The target is the helix-hairpin-helix DNA-binding motif class 1 domain-containing protein from Pseudoalteromonas.

Target sequence: MHIKRMLLITSLLFFTHSYAAEKAPSLLTPKSQPDNIEHIRVINVNSAHLEELAALPGIGKKKAQAIIDYRIKHGNFFDLTSLSQVKGIGQGILGKLEGKVAF

Starting minibinder sequence: SEKDKLIKEIVQLAVMITISEKNLKEMEEELAKLEEMLKKMKGSAAAAEVTKIIIKRRKNIRLQKASLRRQIKKYIRLLKELERLA

In silico complex, binder last:
Amino acid sequence: MHIKRMLLITSLLFFTHSYAAEKAPSLLTPKSQPDNIEHIRVINVNSAHLEELAALPGIGKKKAQAIIDYRIKHGNFFDLTSLSQVKGIGQGILGKLEGKVAF
Amino acid sequence: SEKDKLIKEIVQLAVMITISEKNLKEMEEELAKLEEMLKKMKGSAAAAEVTKIIIKRRKNIRLQKASLRRQIKKYIRLLKELERLA
């Protein structure tokens, strides 16, 4: 048990340094998991296109365009709080975005 | 279940961390280009504008590194919690 947990921890640290290795994460098993891991979608707000941003909860086409316009003028977002500087993105929307976006 | 929710959160955070590391690397590469550009334009009026951009980019990189550090700490904590539930 401890050997597997230590390998899991070290694999995930390697995983964060090499994104390409993520495509074959079978630490738990290669078989399909009952808890729908494939439903995990995380949007990179610093590179995502309009359609991807507009698919986020509480983000429509106008807010998605405002996100794009802001990052072009001011640079990358670094957390949820920095995203709130975009017009129309307040605490209610930020709560819906938790776990769904990356910076 | 509690374990399933924790695994989902761990996987979400791993994906977020991987994306953030890639974005940070790109930001650092862009900053290096701006710093090289500034060396070539010393004393010009344009140098002042590029300097303002560099200062803002250094601040953004610092903030993103701090945010990434917090995410990695949380990721490690969640892995330890998963081990406890095993």

All structures and shifts in binding described here are computed predictions, not measurements.

## Round 1: positions 21, 64 and 79

The binder takes three changes: E to F at position 21, Q to L at 64, and L to E at 79. E21 grazes target T16 and L79 rests on target I9. Q64 lies against target F78 and hydrogen-bonds to the backbone of target F103.

Predicted binding with these changes worsens, so the starting design remains the template, the best design so far and the basis for the next round. L64 touches target F78 and F103 but cannot form the hydrogen bond. F21 and E79 find no lasting partner, and binder N60 loses its bond to the backbone of target H74. Any of these losses could contribute.

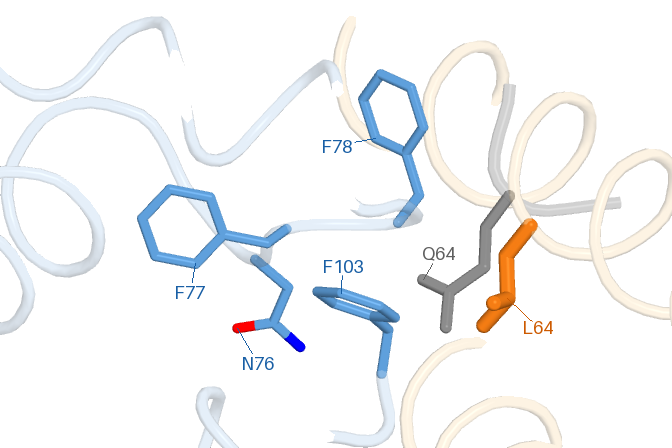
Q to L at position 64 near target N76, F77, F78 and F103, with the old side chain gray, the new one orange and target residues blue. Only one of the repeated predictions is pictured each time, with dashes for its possible hydrogen bonds; some don't hold up in repeat predictions, and the text doesn't count them.

## Round 2: position 4

The change is D to R at position 4, where the binder has no consistent contact with the target.

The modelled interface is likely about as good as the template's, and the change is dropped. The binder shifts, but R4 also finds no partner, which probably explains why reversing the charge matters so little.

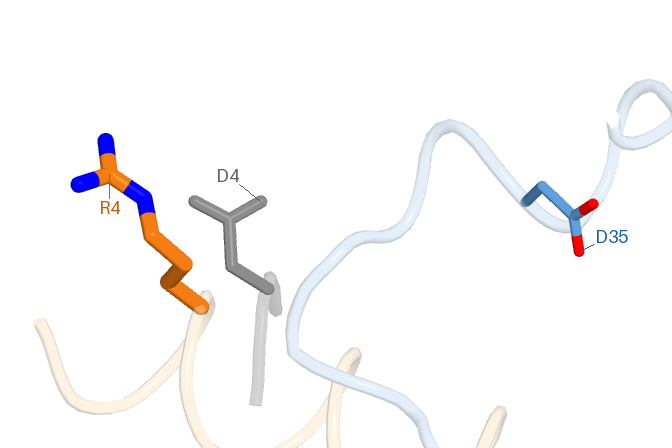
D to R at position 4, with target D35.

## Round 3: positions 64 and 83

This round pairs Q to I at position 64 with E to Q at 83. Q64 bridges target F78 and F103, while E83 has no stable contact.

Given these changes, binding is expected to be greatly diminished. No reliable arrangement of the complex emerges, so there are no new contacts to inspect. Suspicion falls on position 64, since branched, nonpolar isoleucine cannot replace an amide's hydrogen bond, but the pair does not isolate it.

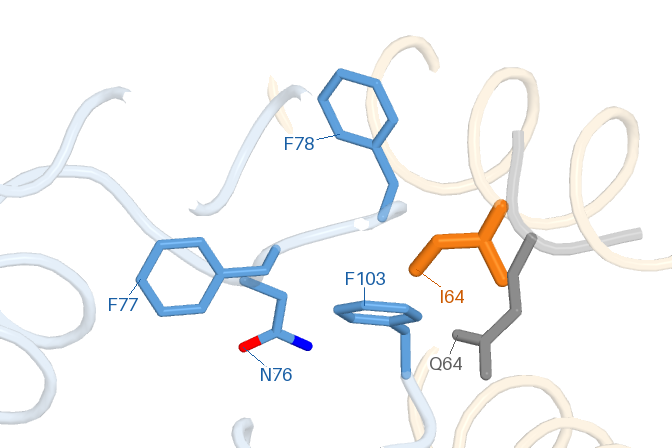
Q to I at position 64, with target N76, F77, F78 and F103.

## Round 4: positions 15 and 56

The changes are V to R at position 15 and K to E at 56. V15 sits against target V42, and K56 only brushes target H74.

This variant is predicted to bind more strongly than the template and replaces it. R15 lies along target I40 and hydrogen-bonds to its backbone, while E56 touches and bonds to target H74. As the binder shifts, its D4 and I7 reach target P34, and its R57 bonds to the backbone of target H74. A long donor and a carboxylate acceptor plausibly suit these two sites, though their shares of the gain are unknown.

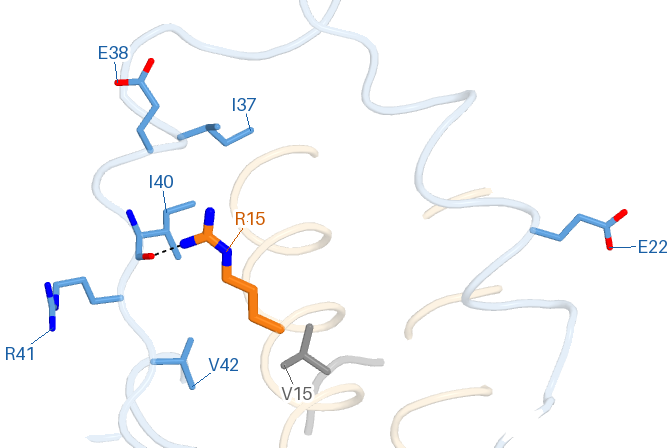
V to R at position 15, with target I37, E38, I40, R41 and V42.

## Round 5: positions 15 and 72

Next come R to E at position 15 and I to Q at 72. R15 holds the backbone of target I40, and I72 leans on target F14.

With both built in, the target is expected to find the binder a looser partner. E15 touches target V42 but cannot donate arginine's hydrogen bond. Q72 makes no lasting contact, and binder D4 and I7 leave target P34. The cost may come from the missing bond, the reduced nonpolar contact, or both.

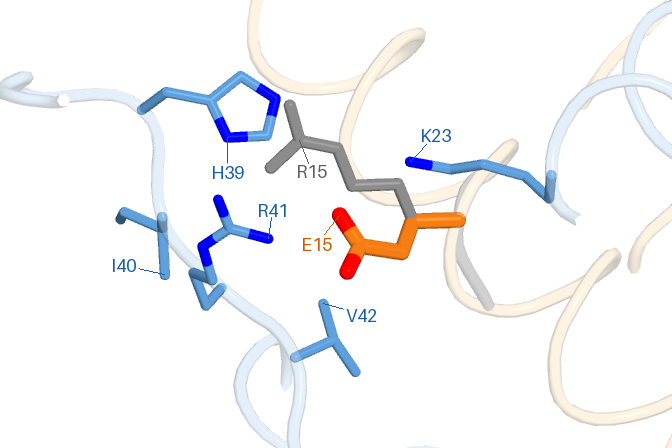
R to E at position 15, overlaid near target H39, I40, R41 and V42.

## Round 6: position 75

The change is Y to I at position 75. In the current template, Y75 hydrogen-bonds to the backbone of target A24.

Computed binding with this change worsens. I75 has no regular partner, and binder N60 loses its bond to the backbone of target H74. Tyrosine's reach and hydroxyl apparently offer something that a shorter, purely nonpolar side chain cannot.

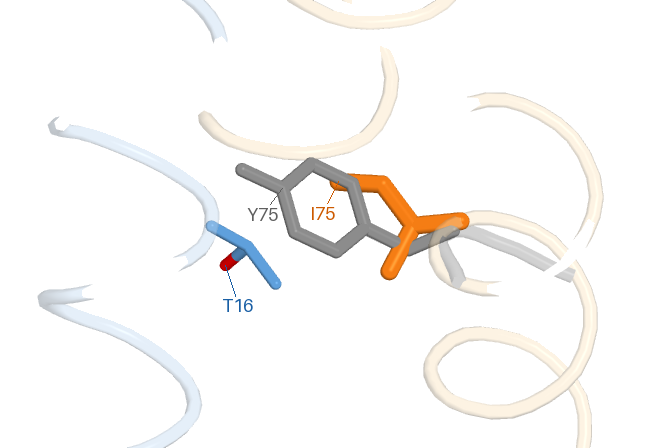
Y to I at position 75, overlaid near target T16.

## Round 7: position 64

Here Q to Y at position 64 is made alone, replacing the side chain that touches target F78 and bonds to the backbone of target F103.

The modelled interface is likely far worse than the template's, and the binder cannot be placed with confidence. This single change shows that position 64 is sensitive in its own right. A bulky ring probably fails to fit where glutamine places its amide.

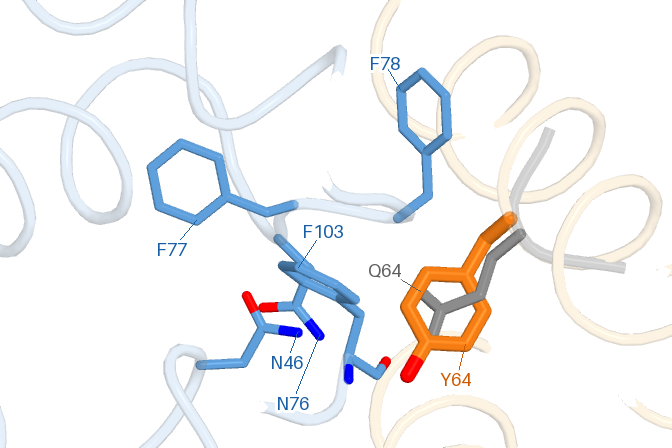
Q to Y at position 64, laid onto the template's pose near target N46, N76, F77, F78 and F103.

## Round 8: positions 12, 69 and 72

The changes are Q to L at position 12, R to V at 69, and I to F at 72. Q12 rests on target I40, while I72 contacts target F14 and R69 just skims it.

Given all three, binding is expected to be essentially unaltered, and the template stays. L12 spreads across target I40, V42 and G99, F72 meets target T16 and H17, and V69 has no stable contact. Binder R57 also reaches target G75. Each change may be neutral, or gains and losses may cancel.

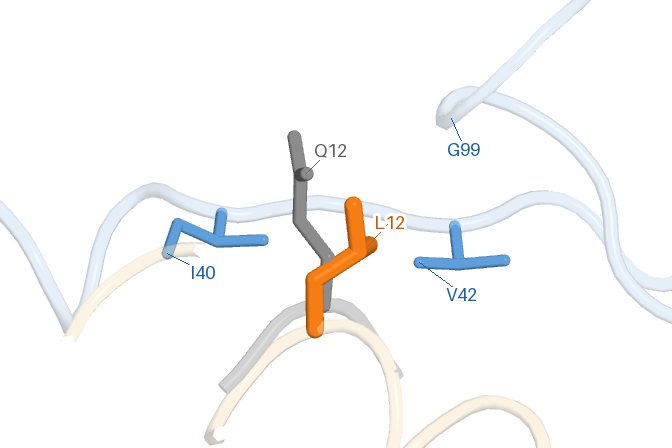
Q to L at position 12, with target I40, V42 and G99.

## Round 9: position 8

The change is K to Q at position 8, where the lysine lies against target I40.

The variant is predicted to show weaker binding than the template. Q8 still touches target I40, and binder Q12 even gains a hydrogen bond to the backbone of target G99. The contacts do not explain the decline.

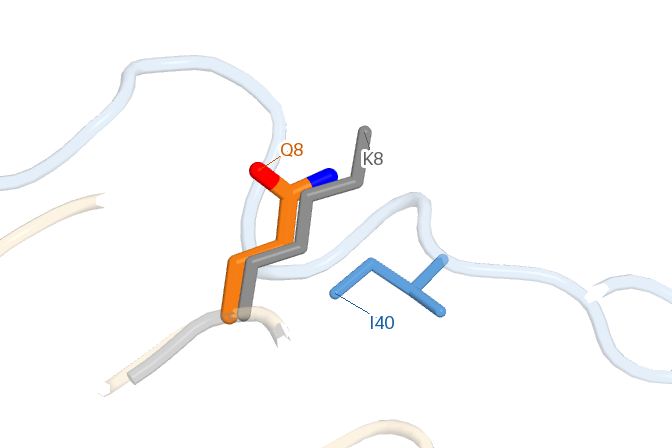
K to Q at position 8, overlaid near target I40.

## Round 10: positions 8, 20 and 67

This round combines K to Y at position 8 with S to A at both 20 and 67. K8 contacts target I40, S20 grazes target F103, and S67 hydrogen-bonds to the backbone of target F78.

With these built in, the target is expected to find the binder much the same partner, so none is kept. Y8 stays on target I40, while A20 and A67 lightly touch target F103 and F78, respectively. Binder R57 and N60 release the backbone of target H74, but N60 gains a bond to the target backbone at N76, and binder Q12 gains one at G99. These exchanges may roughly balance.

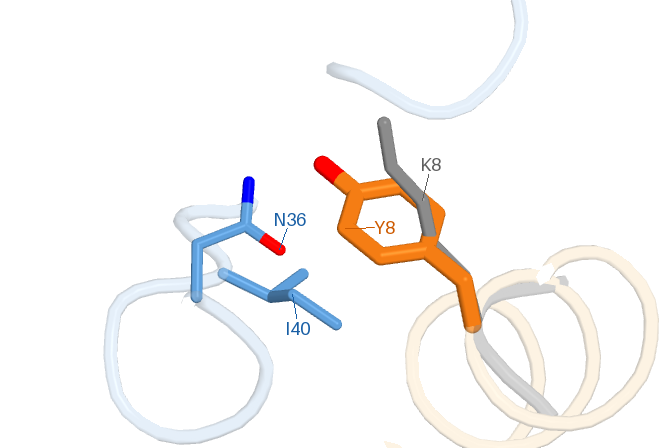
K to Y at position 8, overlaid near target N36 and I40.

## Round 11: position 12

Now Q to L at position 12 is made by itself. Q12 sits against target I40.

Predicted binding with this change improves, and L12 joins R15 and E56 in the template. The leucine keeps the contact with target I40 and adds target G99. A nonpolar side chain probably suits this patch because it sheds water more cheaply than an amide. In hindsight, the accompanying changes in round 8 seem to mask this benefit.

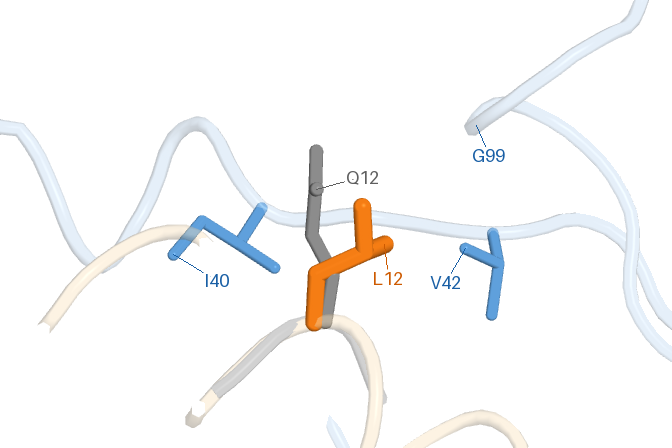
Q to L at position 12, overlaid near target I40, V42 and G99.

## Round 12: positions 57, 63 and 64

The changes are R to E at position 57, L to F at 63, and Q to N at 64. R57 bonds to the backbone of target H74. L63 and Q64 both touch target F78, and Q64 bonds to the backbone of target F103.

The computed interface likely falls far below the template's, with no dependable placement of the binder. Glutamate cannot donate a bond to a backbone carbonyl, phenylalanine adds bulk, and asparagine holds its amide one carbon shorter. Each is a plausible cause.

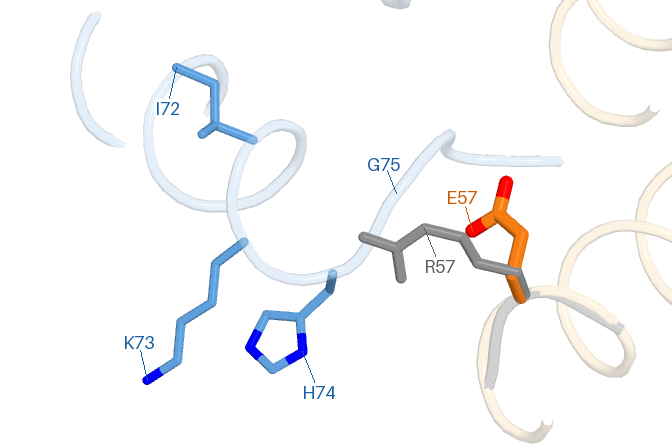
R to E at position 57, laid onto the template's pose near target I72, K73, H74 and G75.

## Round 13: positions 11, 16 and 67

The changes are V to Q at position 11, M to Q at 16, and S to A at 67. V11 touches target I37 and I40, M16 touches target V42 and A102, and S67 bonds to the backbone of target F78.

Given these changes, binding is expected to improve, and all three enter the template. Q16 stays against target A102 and bonds to the backbone of target V101. A67 rests on target F78, while Q11 only brushes target Q33 and I40.

The shifted binder brings its R15 to target I37 and bonds its N60 to the backbone of target N76. Meanwhile its I7 leaves target P34, and its K8 and L12 leave target I40. The new backbone bonds may outweigh these losses, but no single change can claim the credit.

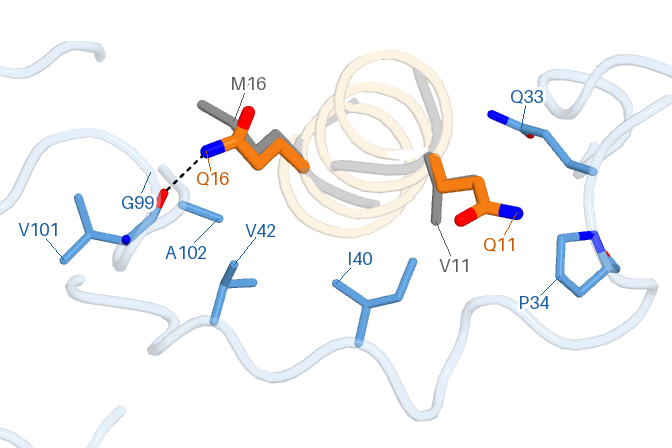
M to Q at position 16 and V to Q at 11, overlaid near target Q33, I40, V42, V101 and A102.

## Round 14: positions 16 and 23

This round makes Q to F at position 16 and N to F at 23. Q16 bonds to the backbone of target V101 and touches target A102. N23 bonds to target N44 and to the backbone of target F103, against which it also rests.

The variant is predicted to bind far more weakly than the template, and no trustworthy complex emerges. Phenylalanine can make none of these hydrogen bonds, and two large rings may also crowd the target's C-terminal stretch.

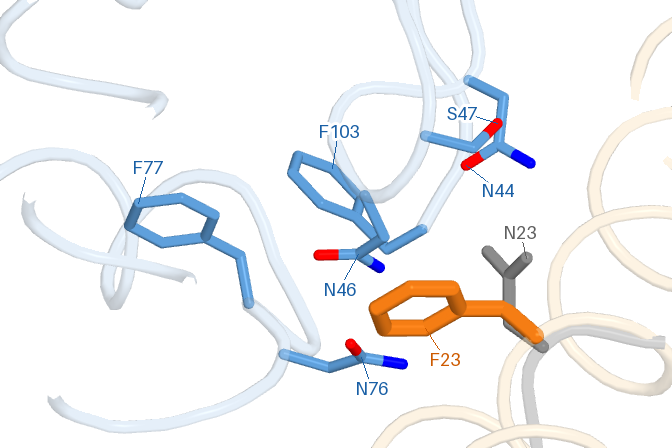
N to F at position 23, laid onto the template's pose near target N44, N46, N76 and F103.

## Round 15: position 8

The change is K to Y at position 8, this time alone. K8 has no persistent target contact in the present template.

With tyrosine built in, the target is expected to find the binder about as tight a partner, so K8 stays. Y8 skims target I40, and binder Q11 and L12 settle onto that residue as R15 stops leaning on it. Contact seems merely to be redistributed.

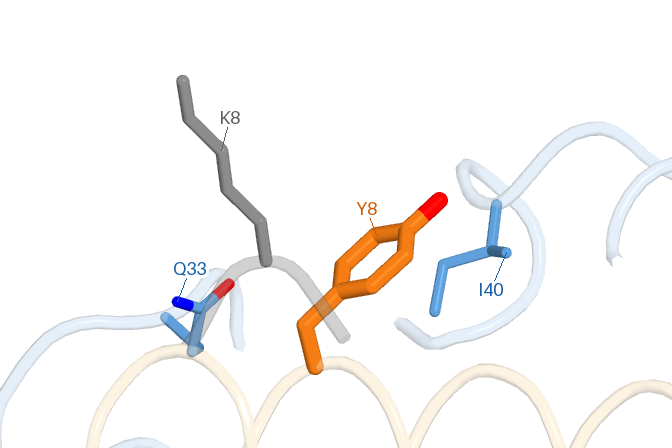
K to Y at position 8, with target Q33 and I40.

## Round 16: positions 16 and 63

The changes are Q to E at position 16 and L to K at 63. Q16 bonds to the backbone of target V101 and touches target A102, while L63 lies on target F78.

Predicted binding with this pair worsens. E16 still touches target A102 but loses the bond, probably because a carboxylate lacks the amide's donor. K63 stays on target F78, though it may pay a price for partly burying its charge.

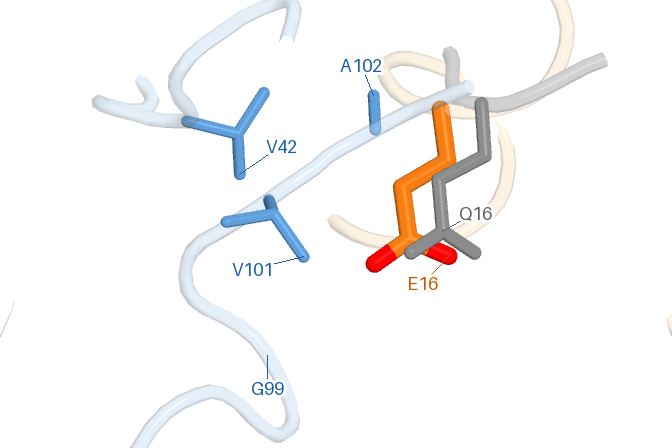
Q to E at position 16, with target V42, G99, V101 and A102.

## What the target asks of a binder

The best design is the template from round 13, predicted to bind far better than the start. It carries V to Q at position 11, Q to L at 12, V to R at 15, M to Q at 16, K to E at 56, and S to A at 67.

Final sequence: SEKDKLIKEIQLLARQITISEKNLKEMEEELAKLEEMLKKMKGSAAAAEVTKIIIERRKNIRLQKAALRRQIKKYIRLLKELERLA

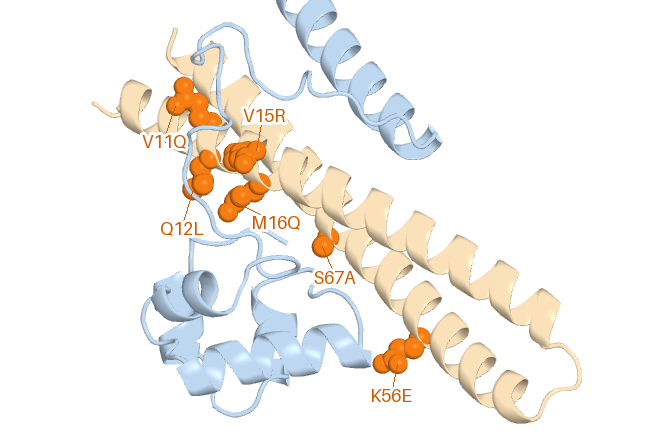
The whole final complex, with the target pale blue, the binder pale orange and side chains that differ from the start as orange spheres.

The predictions favor binder amides that hydrogen-bond to the target's C-terminal backbone: Q16 to target V101, and N23 and Q64 to target F103. The evidence is most direct for Q64. They also favor nonpolar L12 by target G99 and tyrosine at position 75, which ends up against target L28.

Judging from combined changes, the predictions prefer a long arginine at 15 beside target I37 and I40, an acceptor at 56 for target H74, and nonpolar L63 and A67 around target F78. Binder R57 and N60 add bonds to the target backbone between I72 and N76.

Positions 4 and 8 offer no predicted gain from the changes tried, and glutamine at 8 does worse. Above all, the predictions favor keeping the three amides: avoid replacing them with rings, nonpolar side chains or acids, and preserve glutamine's reach at position 64.